# Fitting a nanobody to an acidic helix on a 2OG-Fe(II) oxygenase

A surface that mixes carboxylates with nonpolar side chains poses a chemical problem: a binder must cover the greasy parts while compensating any charges it strips of water. The site on this Bacteroidota 2OG-Fe(II) oxygenase was such a surface, an acidic helix bordered by a strand and loops.

Target sequence: MTQAGIGNAAVKDSNQKMRGDKIYWLDKTNNNAFEQEFLELAESFIAHLNSSCYTGIHNYEFHYAVYEAGSYYKKHIDQFQSDNKRKFSFINYLNDDWQEADGGQLHLYYDGEVQKIEPQSKTAVFFKSNEMEHEVVLCNRSRMSISGWLKSS

Starting nanobody: QVQLQESGGGLVQAGGSLRLSCAASGRTDSLNAMGWFRKAPGKEREFVAAIVLIGGRTYYADSVKGRFAFSRDNAKNTVYLQMNSLKPEDTAVYYCVAVEEYSPRRYLSEIYDYWGQGTQVTVSS

Predicted structure:
Amino acid sequence: MTQAGIGNAAVKDSNQKMRGDKIYWLDKTNNNAFEQEFLELAESFIAHLNSSCYTGIHNYEFHYAVYEAGSYYKKHIDQFQSDNKRKFSFINYLNDDWQEADGGQLHLYYDGEVQKIEPQSKTAVFFKSNEMEHEVVLCNRSRMSISGWLKSS
Amino acid sequence: QVQLQESGGGLVQAGGSLRLSCAASGRTDSLNAMGWFRKAPGKEREFVAAIVLIGGRTYYADSVKGRFAFSRDNAKNTVYLQMNSLKPEDTAVYYCVAVEEYSPRRYLSEIYDYWGQGTQVTVSS
Repeated sequence: MTQAGIGNAAVKDSNQKMRGDKIYWLDKTNNNAFEQEFLELAESFIAHLNSSCYTGIHNYEFHYAVYEAGSYYKKHIDQFQSDNKRKFSFINYLNDDWQEADGGQLHLYYDGEVQKIEPQSKTAVFFKSNEMEHEVVLCNRSRMSISGWLKSS
Repeated sequence: QVQLQESGGGLVQAGGSLRLSCAASGRTDSLNAMGWFRKAPGKEREFVAAIVLIGGRTYYADSVKGRFAFSRDNAKNTVYLQMNSLKPEDTAVYYCVAVEEYSPRRYLSEIYDYWGQGTQVTVSS
């Protein structure tokens, strides 16, 4: 099995007016070994959240998000007013040896402060979808993540 | 607090099919996964299949993959195991299992908090 399905399954009509990334949705079946491990991790995390924090999460959706050099994502909030089922955003980074000069940091805005996060592998970000304004600053190299939502249904 | 009741077992000829059901009652809102184990005479209990109730992904032991299919009622209180192309080696007592905190180690019987009484499946040659 190959990893080529990442690029070939891409949904070409990503929303370009707000975001410069390309997205490739993960199916819940026919996943490669890496995707199976990620989804198992996500399922285990959600089960823990539900039992420990009573979050009521019963579904999820994830996609690869790929930024090429020169791409960015304007400041936004993930949940649109018409879709209140997306309760939490969950982002897992896949890039090795990320340097500050590479750009592509996630900026999280809350309470008048900004937190800047390098998209380095083994880093994950988790926040409430309807509350956290954020952006991806200009990328000077290719930047990849698995991003998605933990959903009430 | 959770009770599991299996049904649908019985005697069937090799190549035949059976559909097992497992109804959960009690505080079922706390469950995050359900599944099936089986115990044949002289063998240890073995994992058969599981469904993660979050998202609905299903998992199968290699010995049954492609022959058995897991499904559930949308109410999350009943799961089904469709068993096709049955072999004499599938003869066992089948136990429904459930757990409140799912682990990737789904094939280990120790992670499951709740067990049904079991239903006998006998496949004649």

All structures and outcomes here came from a predictive model, so real binding may differ. Residues were numbered sequentially along each chain, not by an antibody scheme.

At the start, the binder's CDR2 loop reached from the target's Lys28 and His58 to the helix bearing Glu40 and Glu43, while Arg106 in CDR3 paired with Glu40. Each mutant was compared with the baseline, the best design up to that point.

## CDR2 between helix and strand

Predicted binding was reduced by I54K. The binder's Ile54 had rested against the target's Ile46, Ala47, His58 and Tyr60, whereas the lysine mutant could not be placed reliably. A charge was probably costly on this largely nonpolar patch, and the edit was dropped.

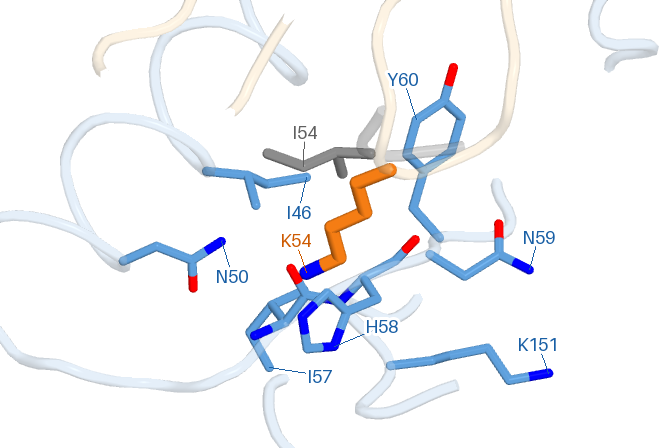
I54K overlaid on the baseline pose near target Ile46, His58 and Tyr60, with the old side chain gray, the new one orange and target residues blue. Throughout, dashed lines are the polar contacts of just the one model drawn; the text counts only contacts that most of the models share.

## The outskirts of CDR1 and CDR3

The modelled interface improved with S30G in CDR1 and I111V in CDR3, and both entered the baseline. Neither position touched the target steadily before or after, so their contacts did not explain the gain, and neither edit could be credited alone.

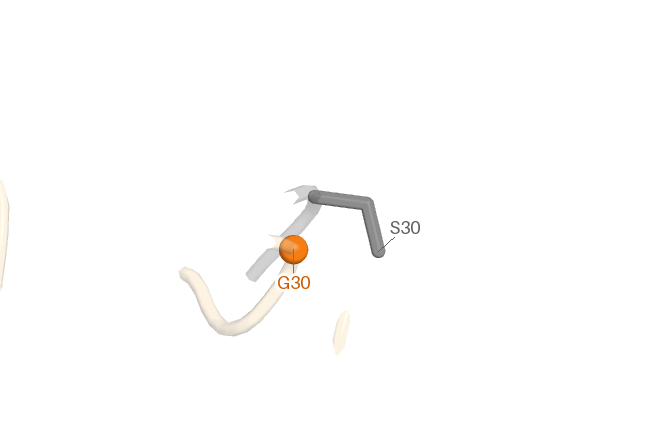
S30G, with no target residue close enough to draw.

## CDR3 along the helix

Y102L was computed to be favorable and was carried forward. In the baseline, the binder's Tyr102 had hydrogen-bonded to the backbone of target Glu40 and lain against Glu43, Ser44 and Ala47. Leucine kept only the contact with Glu43, leaving the improvement without an evident cause.

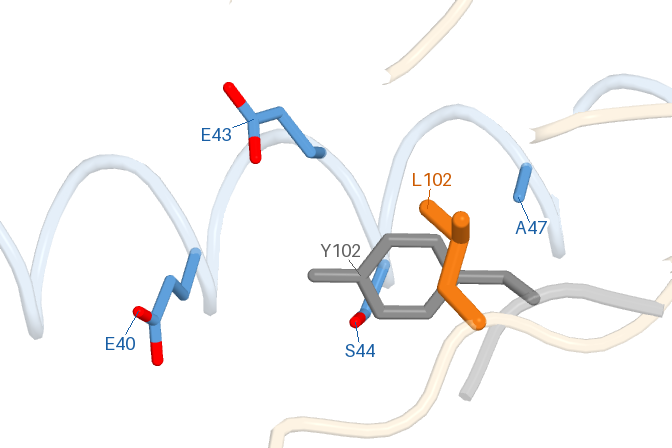
Y102L beside target Glu40, Glu43, Ser44 and Ala47.

P104K was strongly disfavored by the calculation. The binder's Pro104 had only grazed target Glu40, yet the mutant had no dependable binding geometry. Although lysine might seem suited to an acidic neighbor, proline restricts the backbone and may have helped to shape CDR3. It stayed in the baseline.

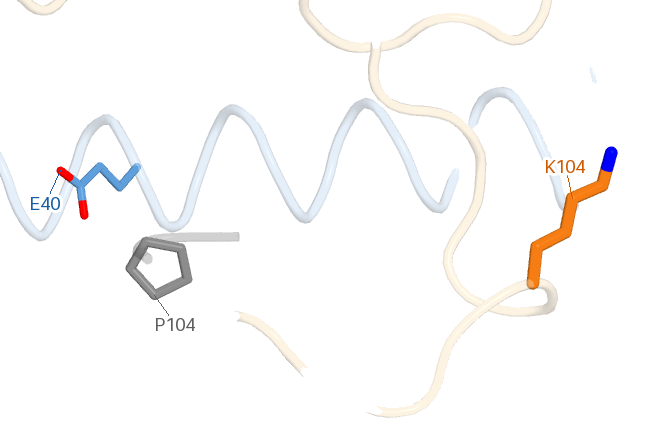
P104K overlaid on the baseline pose near target Glu40.

## CDR2 between loop and helix

With R57V, predicted binding was greatly reduced. The binder's Arg57 had formed a salt bridge with target Glu43, leaned on Lys28 and Leu39, and hydrogen-bonded to Asn31 and the Lys28 backbone. The mutant could not be docked with confidence, plausibly because short, neutral valine could not span these partners. Arginine was retained.

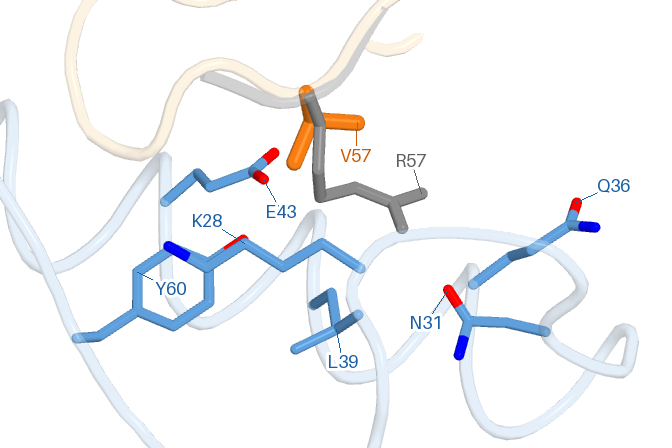
R57V overlaid on the baseline pose among target Lys28, Asn31, Leu39 and Glu43.

## The CDR1 margin

G30R left predicted binding essentially unchanged and was not adopted. Like glycine, arginine at this binder position found no steady partner on the target. Elsewhere, the hydrogen bond from binder Arg57 to target Asn31 disappeared, suggesting that this particular bond mattered little.

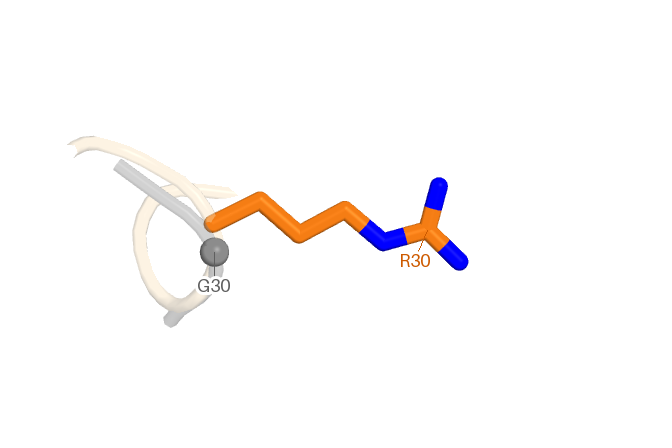
G30R, with no target residue within drawing range.

## Around the target's glutamates

Together, Y59E in CDR2 and the reversion L102Y were predicted to be helpful, and this mutant became the baseline. Where leucine had touched only target Glu43, the restored Tyr102 lay along Glu43, Ser44 and Ala47 and hydrogen-bonded to Glu40, Glu43 and the Glu40 backbone. The binder's Arg57 gained a salt bridge to target Glu40 while losing its bond to Asn31.

The binder's Tyr59 had only brushed the two glutamates, and Glu59 now put a negative charge near target Glu40, normally a liability. The new contacts may have outweighed that repulsion. Since leucine had earlier been preferred, the value of Tyr102 apparently depended on its surroundings, but neither edit was tested alone on that baseline.

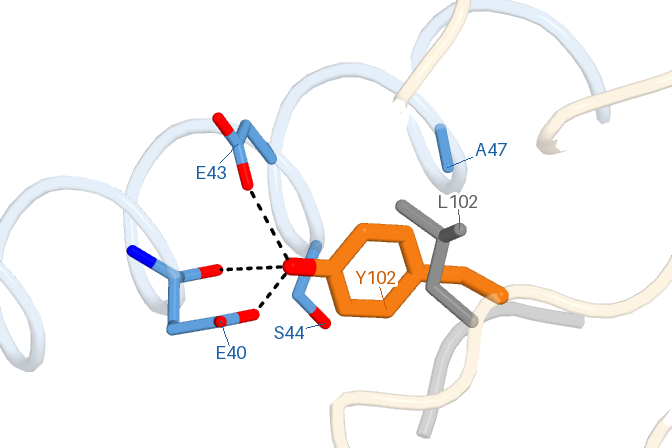
L102Y beside target Glu40, Glu43, Ser44 and Ala47.

## Across CDR2 and CDR3

The modelled interface deteriorated sharply with I54V and R57I, which were discarded. The binder's Ile54 had covered target Ile46 and Ala47, and Arg57 had bridged both glutamates; the mutant had no trustworthy placement. Losing arginine was a likely cause, given R57V, although the smaller side chain at position 54 may have contributed.

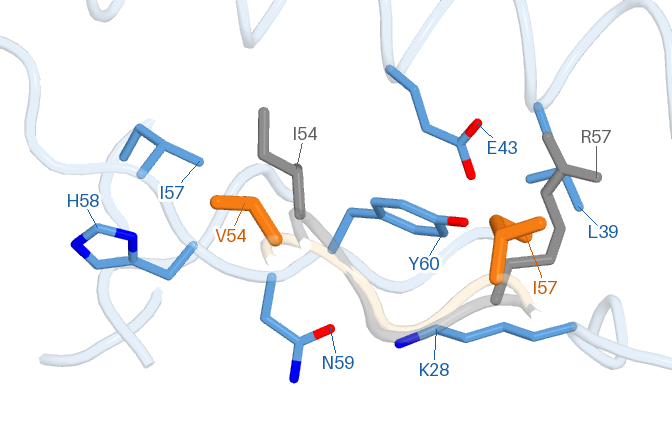
I54V and R57I overlaid on the baseline pose near target Lys28, Leu39, Glu43, His58 and Tyr60.

G55Y with Y102F was computed to be highly unfavorable and was rejected. The binder's Gly55 had used its backbone to hydrogen-bond with target Lys28 and the backbone of His58. No convincing complex emerged for the mutant. A bulky ring may have obstructed that close approach, while phenylalanine lacked the hydroxyl that Tyr102 could offer the glutamates.

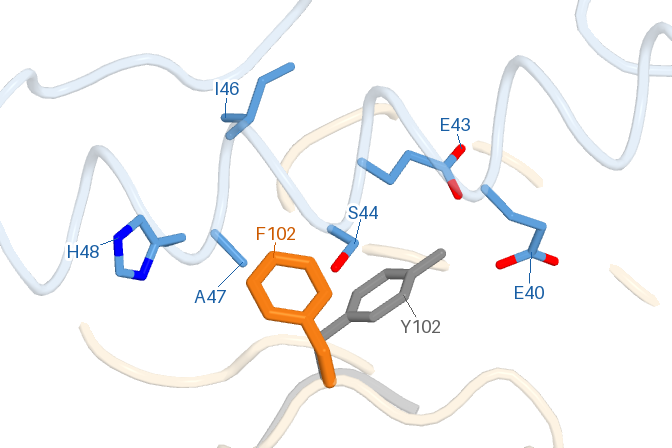
Y102F overlaid on the baseline pose near target Glu40, Glu43, Ser44, Ile46, Ala47 and His48.

Combining R57K with Y102F greatly reduced predicted binding, so the baseline stood. Both edits were conservative, preserving a positive charge and an aromatic ring, yet the binder's position on the target became uncertain. The glutamates may have needed arginine's broad hydrogen-bonding group, tyrosine's hydroxyl, or both.

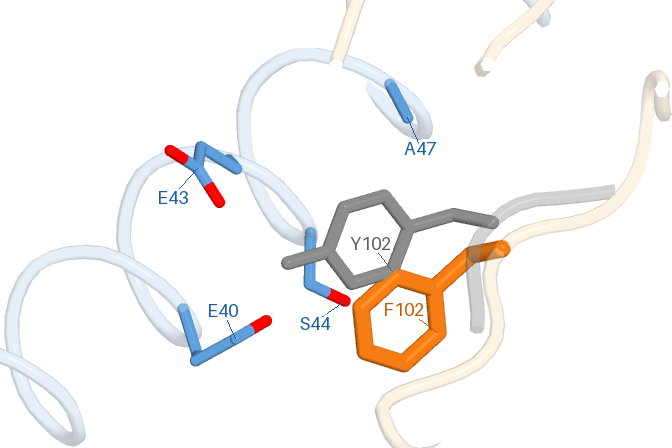
Y102F overlaid on the baseline pose beside target Glu40, Glu43, Ser44 and Ala47.

L53D and Y102V were jointly predicted to be very harmful and were not kept. The binder's Leu53 had merely skimmed target His58, whereas Tyr102 had engaged the helix extensively. The mutant found no reliable orientation. Extra negative charge near an acidic site and loss of the tyrosine were both plausible causes.

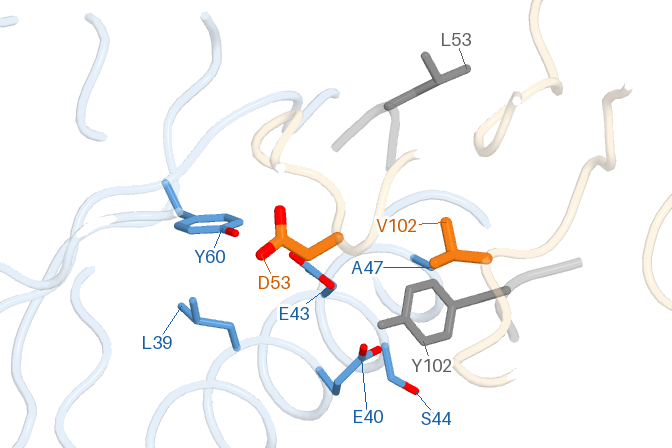
L53D and Y102V overlaid on the baseline pose near target Leu39, Glu40, Glu43, Ala47 and Tyr60.

## The helix-facing side of CDR3

The calculation strongly disfavored Y102G. Glycine made no lasting target contact, giving up all of the tyrosine's hydrogen bonds and packing, and it may also have loosened the loop. This single edit isolated the predicted importance of the binder's Tyr102 in this baseline, where it remained.

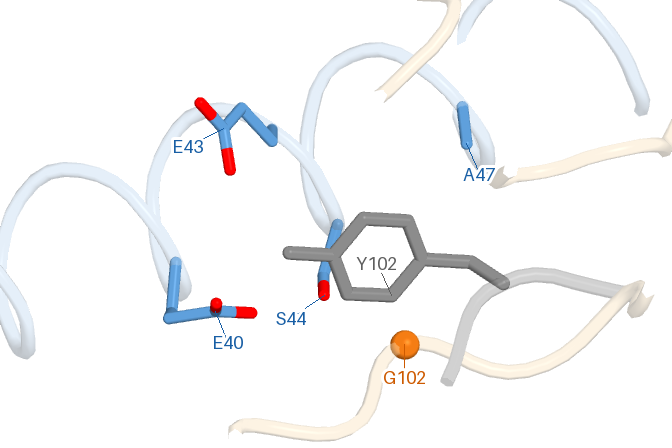
Y102G beside target Glu40, Glu43, Ser44 and Ala47.

Predicted binding fell steeply with Y102K and P104Y, and neither was carried forward. The binder's Lys102 only grazed target Glu40 and Ser44, while Tyr104 made fuller contact with Glu40 than proline had. Apparently, neither a complementary charge nor a ring placed elsewhere made up for the original residues.

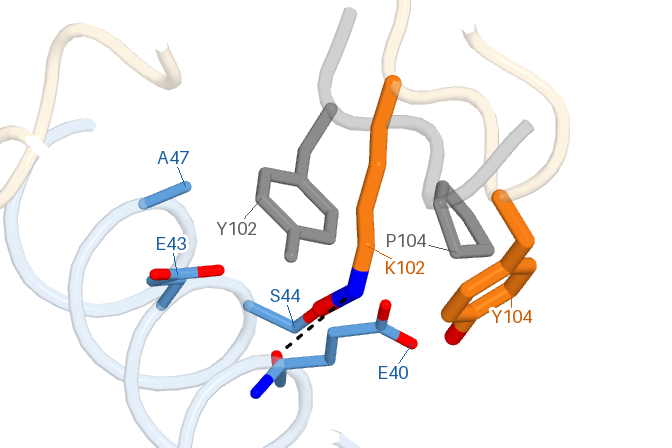
Y102K and P104Y near target Glu40, Glu43, Ser44 and Ala47.

Y102K paired with R106S was computed to be markedly unfavorable and was set aside. Lysine retained just a glancing contact with target Ser44. The binder's Arg106 had formed a salt bridge with target Glu40, whereas serine found no steady partner. The cost of losing that bridge could not be separated from the cost of losing tyrosine.

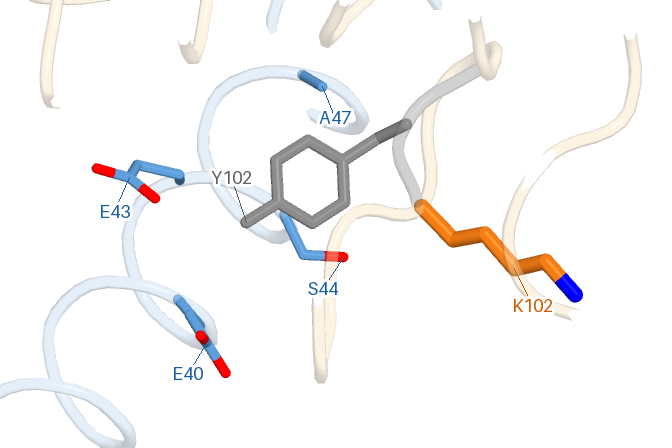
Y102K beside target Glu40, Glu43, Ser44 and Ala47.

With Y102M and R106Q, the modelled interface deteriorated greatly, leaving the baseline in place. Methionine touched only target Ser44, and glutamine lost the link to Glu40. Elsewhere, the binder's Thr58 gained hydrogen bonds to target Thr29 and the Lys28 backbone, and its Glu59 gained one to target Gln36. These additions evidently did not offset the losses in CDR3.

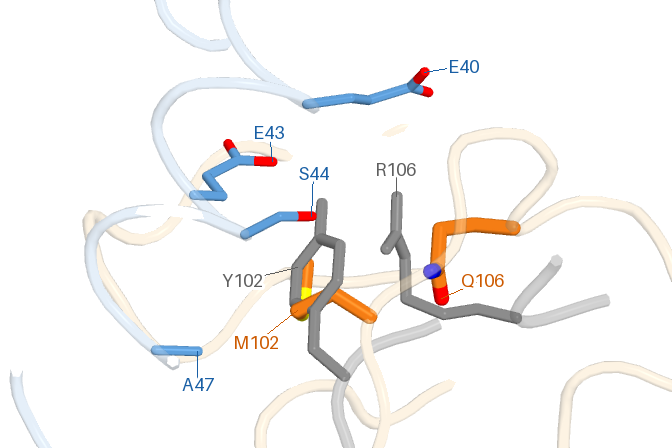
Y102M and R106Q near target Glu40, Glu43, Ser44 and Ala47.

## The interface as a whole

The best design was the baseline established by Y59E and L102Y. It differed from the start by S30G, Y59E and I111V, and its predicted binding was greatly improved, although confidence in the modelled interface was only moderate.

Final nanobody: QVQLQESGGGLVQAGGSLRLSCAASGRTDGLNAMGWFRKAPGKEREFVAAIVLIGGRTEYADSVKGRFAFSRDNAKNTVYLQMNSLKPEDTAVYYCVAVEEYSPRRYLSEVYDYWGQGTQVTVSS

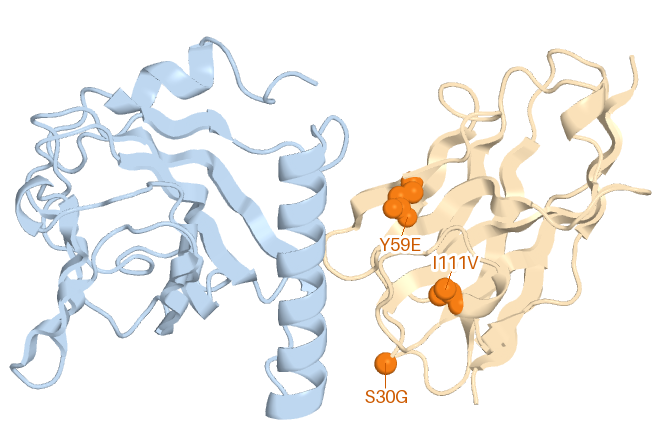
The final complex, with the target pale blue, the binder pale orange and side chains that differ from the start as orange spheres.

The predictions favored a binder that met the target's Glu40 and Glu43 with both charge and hydrogen bonds: Arg57 bridging the pair, Tyr102 laying its ring along the helix, and Arg106 pairing with Glu40, though that arginine was never edited alone. Leucine was favored at position 102 earlier, alongside Tyr59, but was not tried with Glu59.

In CDR2, the favored arrangement placed nonpolar Val52 against target Glu43, nonpolar Ile54 against target Ile46 and Ala47, and compact Gly55 where its backbone could bond to the target. The calculations argued against lysine at binder positions 54 and 104, against replacing Arg57, and, once Glu59 was present, against giving up Tyr102.